Q: The target is a cold-shock domain (CSD) protein from Actinomycetota, or possibly one domain of it. Its sequence: MNGNVAEFDEAKGYGTVRTDDGRDLFFHCTRIADGSRTIAVGVNVEFEVVPGHNGRWEAIDICPC

The starting binder is an antibody Fv: VH: EVQLVESGGGVVQPGRSLRLSCAASGFTFSEYDMHWVRQAPGKGPEWVAVINDLGDLSHSADSVKGRFTISRDNSFNTLYLQMNSLGPEDTAVYYCARDYDDDYGEVDDEGETFWGQGTLVTVSS VL: QSVLTQPPSVSGAPGQRVTISCTGSSSNIDGFNDVHWYQQLPGRAPKLLIFDDDKRPSGVPDRFSGSKSGTSASLAITGLQTEDEAYYYCQSTDIERVEWVFGGGTKVTVL

Predicted starting complex, target first:
């Protein structure tokens, strides 16, 4: 799935991605594919969407490819 | 009244396939994520798969990945589980479960998690 | 073995308090992985008892409460009653497995 990083709080270690169809999905910094645990807000990303906590769908394998 | 009615269970030989169905009524099926959860005799529940409300996102447990496929038909208010390459480890009661919906602001009304009564699958020689 | 660890049984007399532990790891119980609890009566499907660590659905008595600390969660039942005799399961999301994970269950016996 494709989208962009909408928010990222490096101190708290989480953020949101916005899908190309306008859905916002939570991600944890451990899900950034390169292992850096940091990512720039606004960058275009590819990602997978999986079930997460509270019944929410979350982004994993987040890659600025 | 919210109802989830599973069907399609039975006794099958190893290596065979089954398709489970879950008929939903008493709520707007298309607004809810749906799950399959199984429980082997004498054991705790094991999550199997989930599909989102639209049916365009799904995910399965590693133990069933590649063998089981979750799907839904919102026109017929029905959830499905296609189970291929069944083995003895798949013997369980299979529950259809509705996830709760945070959009209603309360879990205790129409939005709370609800489980059907299950359908028994026995994989035996 | 279940991914989340629960004691196999606990017991108490009517009116007493019992607690059920649920022990996981940082991949399944932490500040981002909420814990849910289910009650399963004999011959019945599991029913949601506590969600998001400490919240009760409508119809669940306030004598049931949940808490979370570190990589562990706890369900407390105060004012124990005979109808509370059941199996209780904890559940969370494991971020490494990308799966919902359950405890093995705890049988509560009312003496």
């Amino acid at each position: 799935m494709n989208g962009n990083v909408a928010e990222f709080d490096e101190a708290k270690g989480y953020g949101t991605v916005r899908t190309d169809d306008g859905r916002d999905l939570f991600f944890h910094c451990t899900r950034i594919a390169d292992g850096s645990r940091t990512i720039a807000v606004g960058v275009n990303v590819e990602f997978e969407v999986v079930p997460g906590h509270n019944g929410r769908w979350e982004a994993i394998d987040i890659c600025p490819c | 009244e919210v109802q989830l009615v599973e069907s399609g269970g039975g006794v099958v030989q190893p290596g065979r396939s089954l398709r489970l169905s879950c008929a939903a009524s008493g709520f707007t099926f298309s607004e809810y994520d749906m799950h399959w959860v199984r429980q082997a005799p004498g054991k705790g529940p094991e999550w199997v798969a989930v599909i989102n409300d639209l049916g365009d996102l799904s995910h399965s447990a590693d133990s069933v990945k590649g063998r089981f496929t979750i799907s839904r038909d919102n026109s017929f208010n029905t959830l499905y589980l296609q189970m291929n390459s069944l083995g003895p480890e798949d013997t369980a009661v299979y529950y259809c479960a509705r996830d709760y919906d945070d959009d209603y602001g309360e879990v205790d009304d129409e939005g709370e998690t609800f489980w059907g009564q299950g359908t028994l699958v026995t994989v035996s020689s | 073995q279940s991914v989340l660890t629960q004691p196999p049984s606990v017991s108490g007399a009517p009116g007493q308090r019992v607690t059920i532990s649920c022990t996981g790891s940082s991949s399944n119980i932490d500040g981002f992985n909420d814990v849910h609890w289910y009650q399963q009566l004999p011959g019945r499907a599991p029913k949601l008892l506590i969600f998001d660590d400490d919240k009760r659905p409508s119809g669940v008595p306030d004598r049931f409460s949940g808490s979370k600390s570190g990589t562990s969660a706890s369900l407390a039942i105060t004012g124990l009653q005979t109808e509370d005799e059941a199996y209780y399961y904890c559940q969370s999301t494991d971020i490494e497995r990308v799966e919902w994970v359950f405890g093995g269950g705890t049988k509560v016996t009312v003496l």

What is the site like?

A: It centres on the strands and turn from Val49 to Trp57, with Arg23 and Arg31 also involved. Unprefixed residues are the target's; H: and L: mark the binder's heavy and light chains, each numbered sequentially. None of these binders has been made or assayed, so structures and outcomes alike are predictions.

Q: What about arginine in place of H:Tyr100, with leucine in place of L:Asp52?

A: Neither original residue holds a steady contact. Expected affinity is about that of the starting design, which remains the incumbent, the best so far. The arginine only grazes Asn54, the leucine finds no partner, and the L:Phe32 backbone gains a hydrogen bond to Asn54.

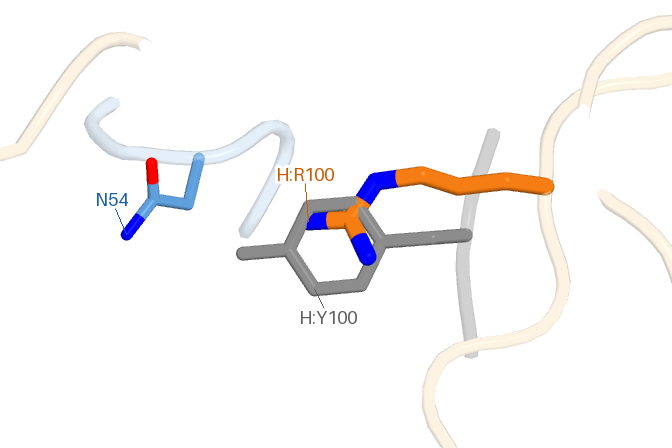
Arginine in place of H:Tyr100 near Asn54, with the old side chain gray, the new orange and target residues blue. Here and below, any dashes link polar atoms that lie close in one sampled model; the text counts only contacts that most of the models share.

Q: And valine in place of H:Asn52?

A: This CDR-H2 asparagine rests against Trp57. The mutation is expected to hurt and is dropped. The valine cannot be placed reliably, so the contacts offer no explanation.

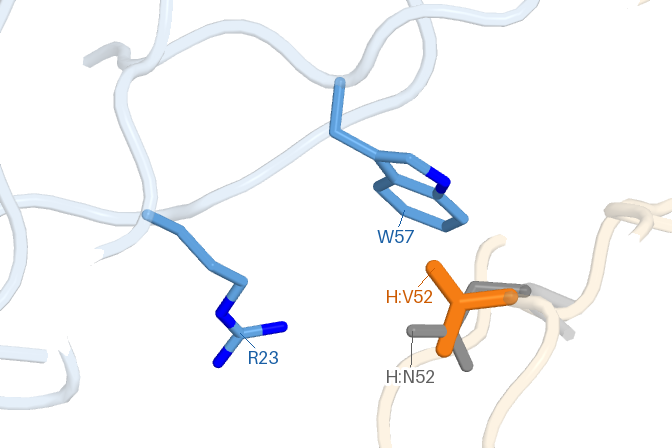
Valine in place of H:Asn52, with Arg23 and Trp57.

Q: Threonine in place of H:Val50, plus asparagine in place of H:Asp99?

A: The valine touches Pro51 and Trp57; the CDR-H3 aspartate has no lasting contact. Predicted affinity holds level, so neither is kept. Threonine, similar in shape to valine, preserves both contacts, and the asparagine adds none.

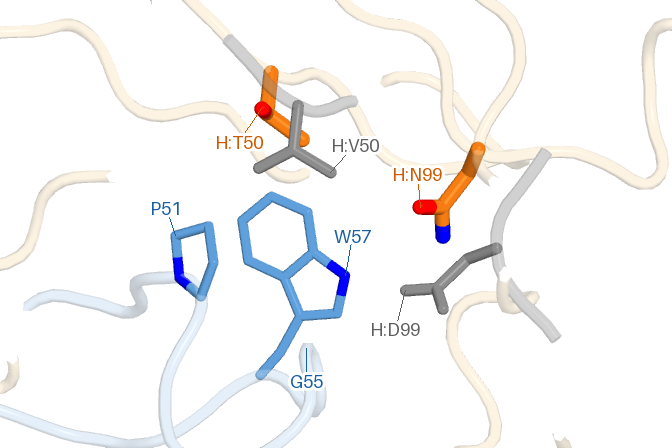
Threonine in place of H:Val50 and asparagine in place of H:Asp99, with Pro51, Gly55 and Trp57.

Q: What does methionine in place of H:Leu54 do?

A: The leucine, in CDR-H2, just brushes Arg23. Little difference is expected, and the incumbent stands. Methionine lies more fully against Arg23 and the L:Phe32 backbone bonds to Asn54, but H:Val50 loses Pro51, perhaps offsetting those gains.

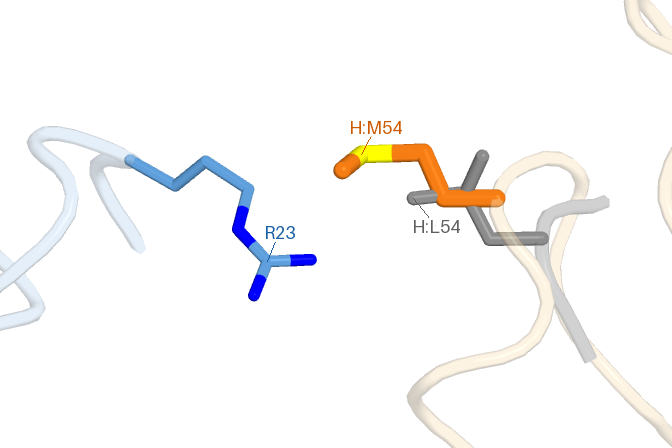
Methionine in place of H:Leu54, beside Arg23.

Q: Isoleucine in place of L:Phe32?

A: This CDR-L1 ring leans on Tyr14. The variant is predicted to be neutral and is set aside. Isoleucine meets His53 instead and hydrogen-bonds through its backbone to Asn54, apparently an even trade.

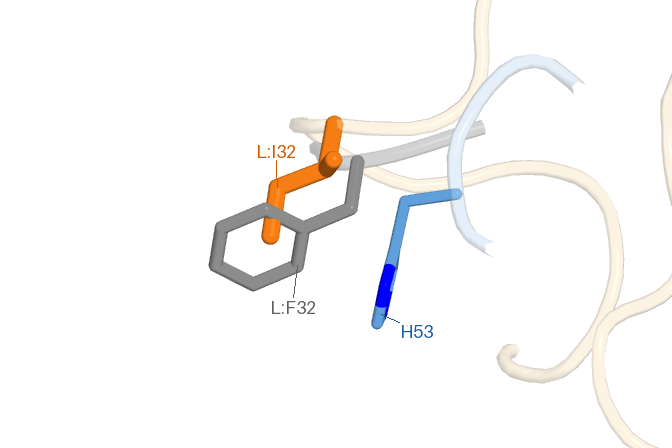
Isoleucine in place of L:Phe32 near His53, with the old binder overlaid on the new pose.

Q: How about serine in place of L:Asp52?

A: The aspartate, in CDR-L2, has no stable hold on the target. Replacing it is expected neither to help nor to hurt, so it stays. Serine is equally unengaged, though the L:Phe32 backbone bond to Asn54 appears again.

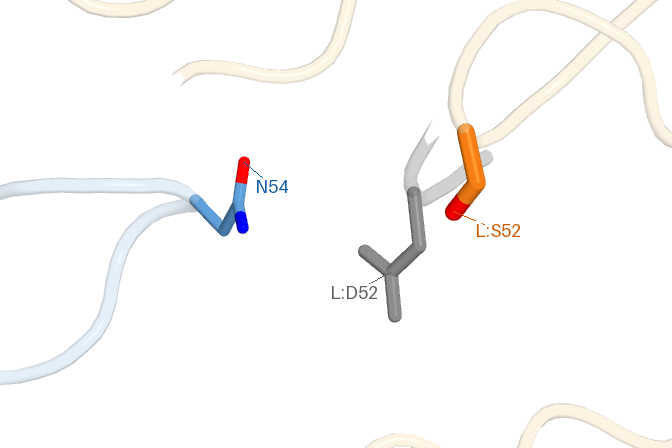
Serine in place of L:Asp52, with Asn54.

Q: And serine in place of L:Val98?

A: This CDR-L3 valine sits against the target's Val50. The mutation is expected to enhance affinity, and the variant becomes the incumbent. Serine keeps that contact and hydrogen-bonds to the Pro51 backbone; elsewhere H:Leu57 gains Met1 and H:Val50 loses Pro51. A small polar side chain may suit this exposed stretch of backbone.

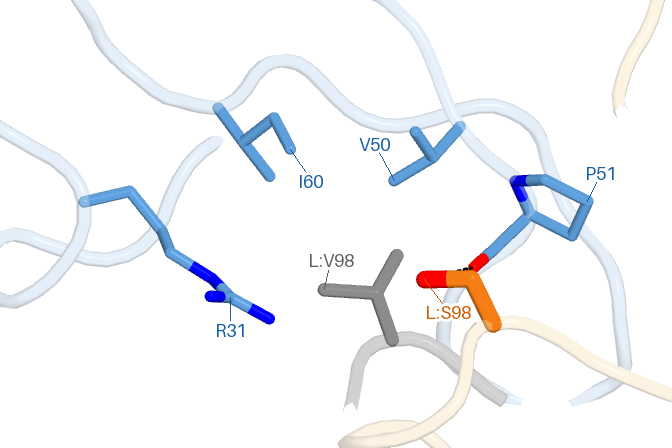
Serine in place of L:Val98, with Arg31, Val50, Pro51 and Ile60.

Q: Aspartate in place of L:Phe32, together with serine in place of L:Asp34?

A: Both original residues now bond to Asn54 through their backbones, and L:Asp34 adds packing and a side-chain hydrogen bond. Computed affinity hardly moves, and the pair is not adopted. Only the backbone bonds survive, suggesting that these side chains are not essential for holding Asn54.

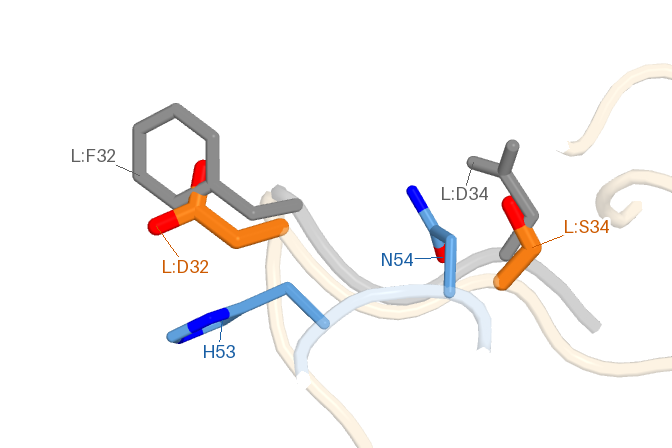
Aspartate in place of L:Phe32 and serine in place of L:Asp34, with His53 and Asn54.

Q: What of methionine in place of H:Leu57 and tyrosine in place of H:His59?

A: In CDR-H2, the leucine touches Met1, Val49 and Trp57, and the histidine touches Val50 and Pro51. The prediction is a tie, leaving the incumbent unchanged. Those contacts persist while methionine adds Leu25 and tyrosine adds Trp57, so broader contact need not bring a gain.

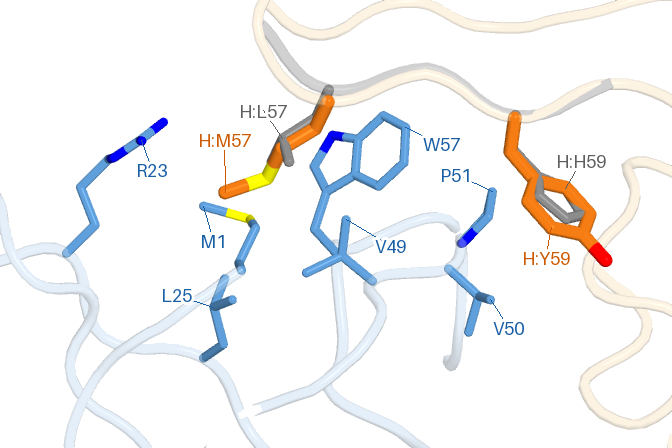
Methionine in place of H:Leu57 and tyrosine in place of H:His59, with Met1, Leu25, Val49, Pro51 and Trp57.

Q: Phenylalanine in place of H:Leu57?

A: The leucine again starts on Met1, Val49 and Trp57. Affinity is expected to stay much the same, and the incumbent holds. The ring also reaches Arg23 and Leu25; this largely nonpolar patch seems to have room for it.

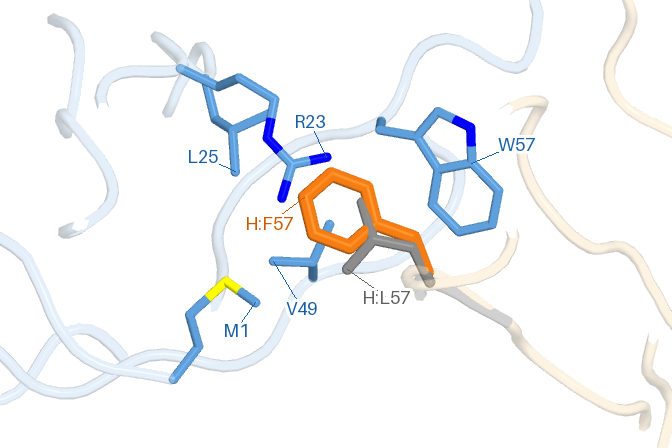
Phenylalanine in place of H:Leu57, with Met1, Arg23, Leu25, Val49 and Trp57.

Q: What happens with phenylalanine in place of L:Trp100?

A: The CDR-L3 tryptophan makes no consistent contact. This mutation is expected to help, and it joins L:Ser98 in the incumbent. Phenylalanine settles against Pro51 and Gly55, probably because the smaller ring fits more closely against the target's turn.

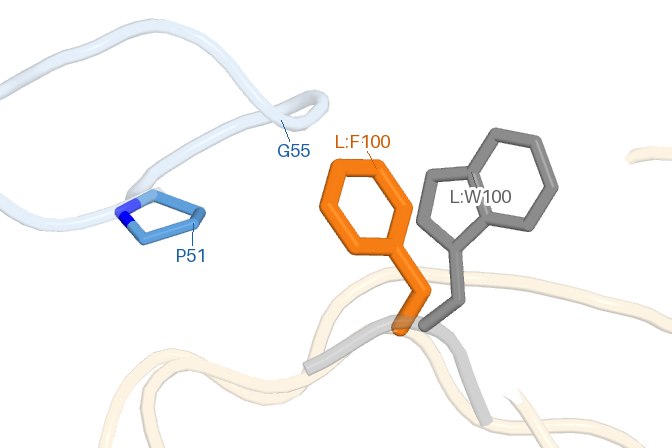
Phenylalanine in place of L:Trp100, with Pro51 and Gly55.

Q: And valine in place of L:Ser98, restoring the original residue?

A: In this incumbent the serine touches Val50, without its earlier hydrogen bond. Reverting is expected to reduce affinity, so serine stays. Valine contacts Val50 and Pro51, but H:His59 loses Val50 and L:Thr93 loses Gly55. Serine's advantage may therefore lie more in letting nearby residues settle than in that bond.

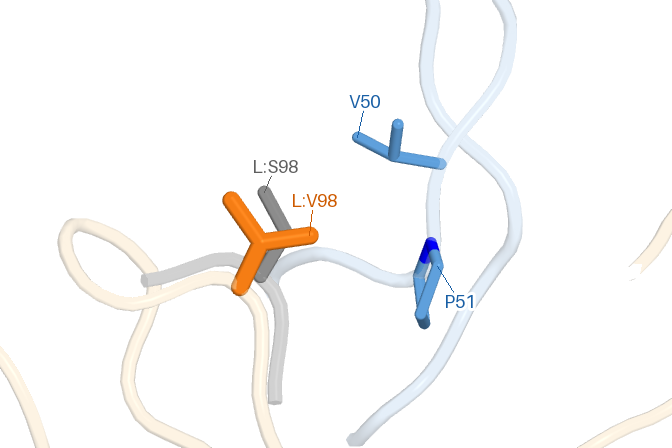
Valine in place of L:Ser98, with Val50 and Pro51.

Q: Valine in place of L:Ile95?

A: This CDR-L3 isoleucine lies on Gly52 and His53, its backbone hydrogen-bonded to Arg31. No real change is predicted, and isoleucine is retained. Valine makes the same contacts, so the extra carbon seems dispensable.

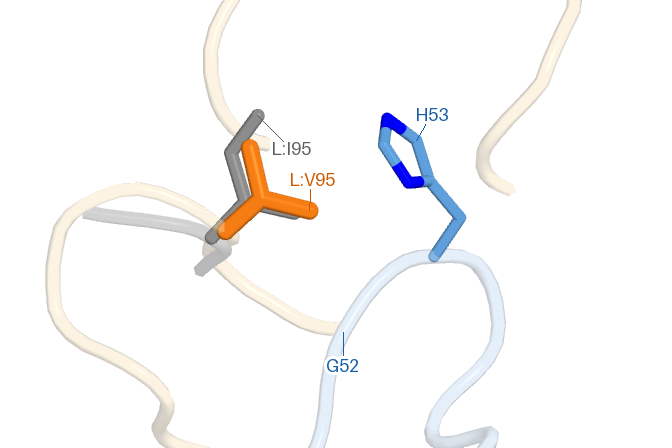
Valine in place of L:Ile95, with Gly52 and His53.

Q: How does glutamate in place of H:Asp56 fare?

A: The CDR-H2 aspartate forms a salt bridge with Arg23 while sitting near the like-charged Asp21. Glutamate is expected to hurt and is discarded. Both interactions remain, and H:His59 even gains Trp57, so the contacts do not explain the loss. Possibly the longer acid fits less comfortably between the two charges.

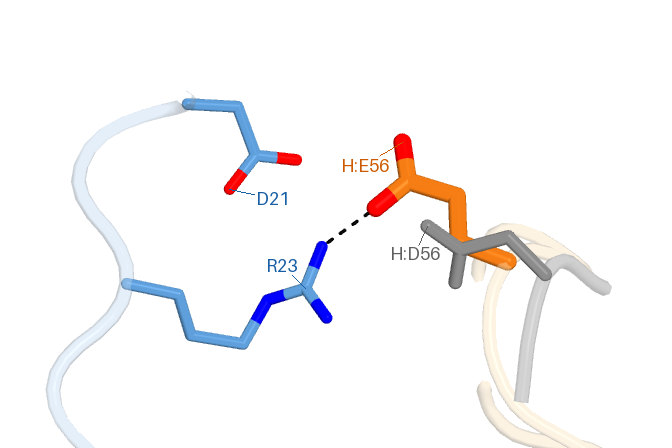
Glutamate in place of H:Asp56, with Asp21 and Arg23.

Q: Lysine in place of H:Leu57?

A: Leucine covers Met1, Val49 and Trp57. The mutation is expected to reduce affinity sharply and is rejected. Lysine keeps those contacts but brings a positive charge near Arg23, and L:Asp34 loses a hydrogen bond to Asn54. Since uncharged replacements are tolerated, repulsion and the cost of burying a charge are likely causes.

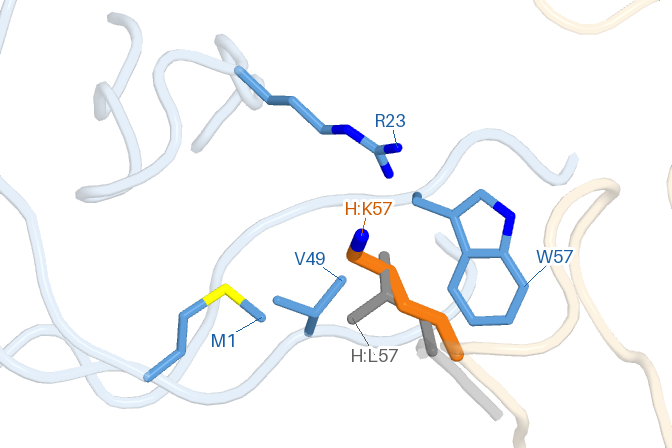
Lysine in place of H:Leu57, with Met1, Arg23, Val49 and Trp57.

Q: Phenylalanine in place of H:Leu57, with valine in place of L:Phe32?

A: The leucine occupies the same patch, and L:Phe32 offers a backbone bond to Asn54. Together the mutations are expected to enhance affinity, and both enter the incumbent. H:Phe57 adds Arg23 and Leu25, while L:Val32 keeps the backbone bond and meets His53; L:Asp34 loses its side-chain bond to Asn54. Better packing may be responsible, but neither mutation can take sole credit: H:Phe57 alone is neutral in an earlier background, and L:Val32 never appears alone.

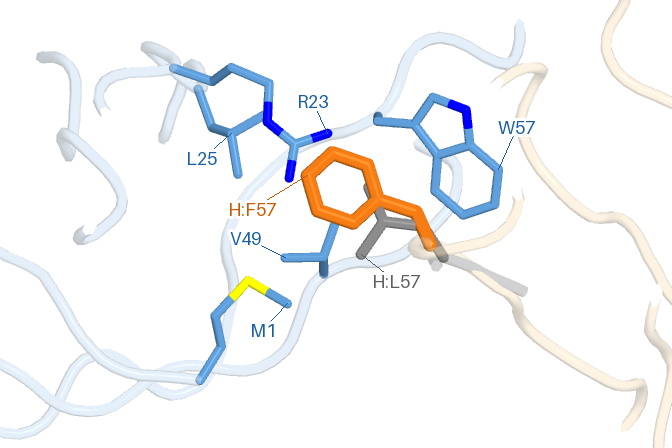
Phenylalanine in place of H:Leu57, among Met1, Arg23, Leu25, Val49 and Trp57.

Q: And valine in place of H:Gly111?

A: This CDR-H3 glycine has no regular partner on the target. Expected affinity is about the same, so glycine remains. Valine finds no partner either, which probably accounts for the tie.

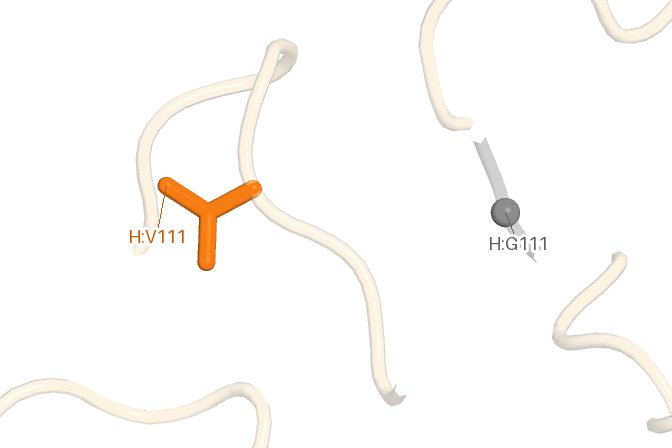
Valine in place of H:Gly111, with the old binder overlaid on the new pose and no target residue near enough to draw.

Q: Which design is best overall?

A: The one carrying H:Phe57, L:Val32, L:Ser98 and L:Phe100. Together these are expected to enhance affinity greatly over the start, and the interface is modelled with confidence. Its sequence: VH: EVQLVESGGGVVQPGRSLRLSCAASGFTFSEYDMHWVRQAPGKGPEWVAVINDLGDFSHSADSVKGRFTISRDNSFNTLYLQMNSLGPEDTAVYYCARDYDDDYGEVDDEGETFWGQGTLVTVSS VL: QSVLTQPPSVSGAPGQRVTISCTGSSSNIDGVNDVHWYQQLPGRAPKLLIFDDDKRPSGVPDRFSGSKSGTSASLAITGLQTEDEAYYYCQSTDIERSEFVFGGGTKVTVL

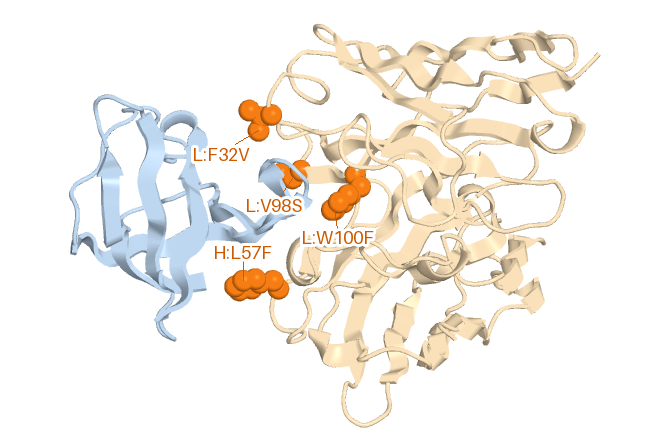
The whole final complex, with the target pale blue, the binder pale orange and side chains that differ from the start as orange spheres.

Q: What does this target want from a binder?

A: On the heavy chain, the predictions favor surrounding Trp57 with a hydrogen bond from H:Asp33 and packing from H:Val50, H:Asn52 and a hydrophobic residue such as H:Phe57, which also covers Met1, Leu25 and Val49. Acids pair with the target's arginines: H:Asp56 with Arg23, and H:Asp102 with Arg56.

On the light chain, they favor compact side chains around the turn: small, polar L:Ser98 by Val50, the single ring of L:Phe100 on Pro51 and Gly55, and aliphatic L:Ile95 and L:Val32 by His53, the latter in combination with H:Phe57. Backbone hydrogen bonds to Asn54 and Arg31 tolerate different side chains.

They disfavor a positive charge near Arg23 most strongly, and also a longer acid at H:Asp56 or valine in place of H:Asn52 or L:Ser98. Mutations that remain out of contact are expected to offer little.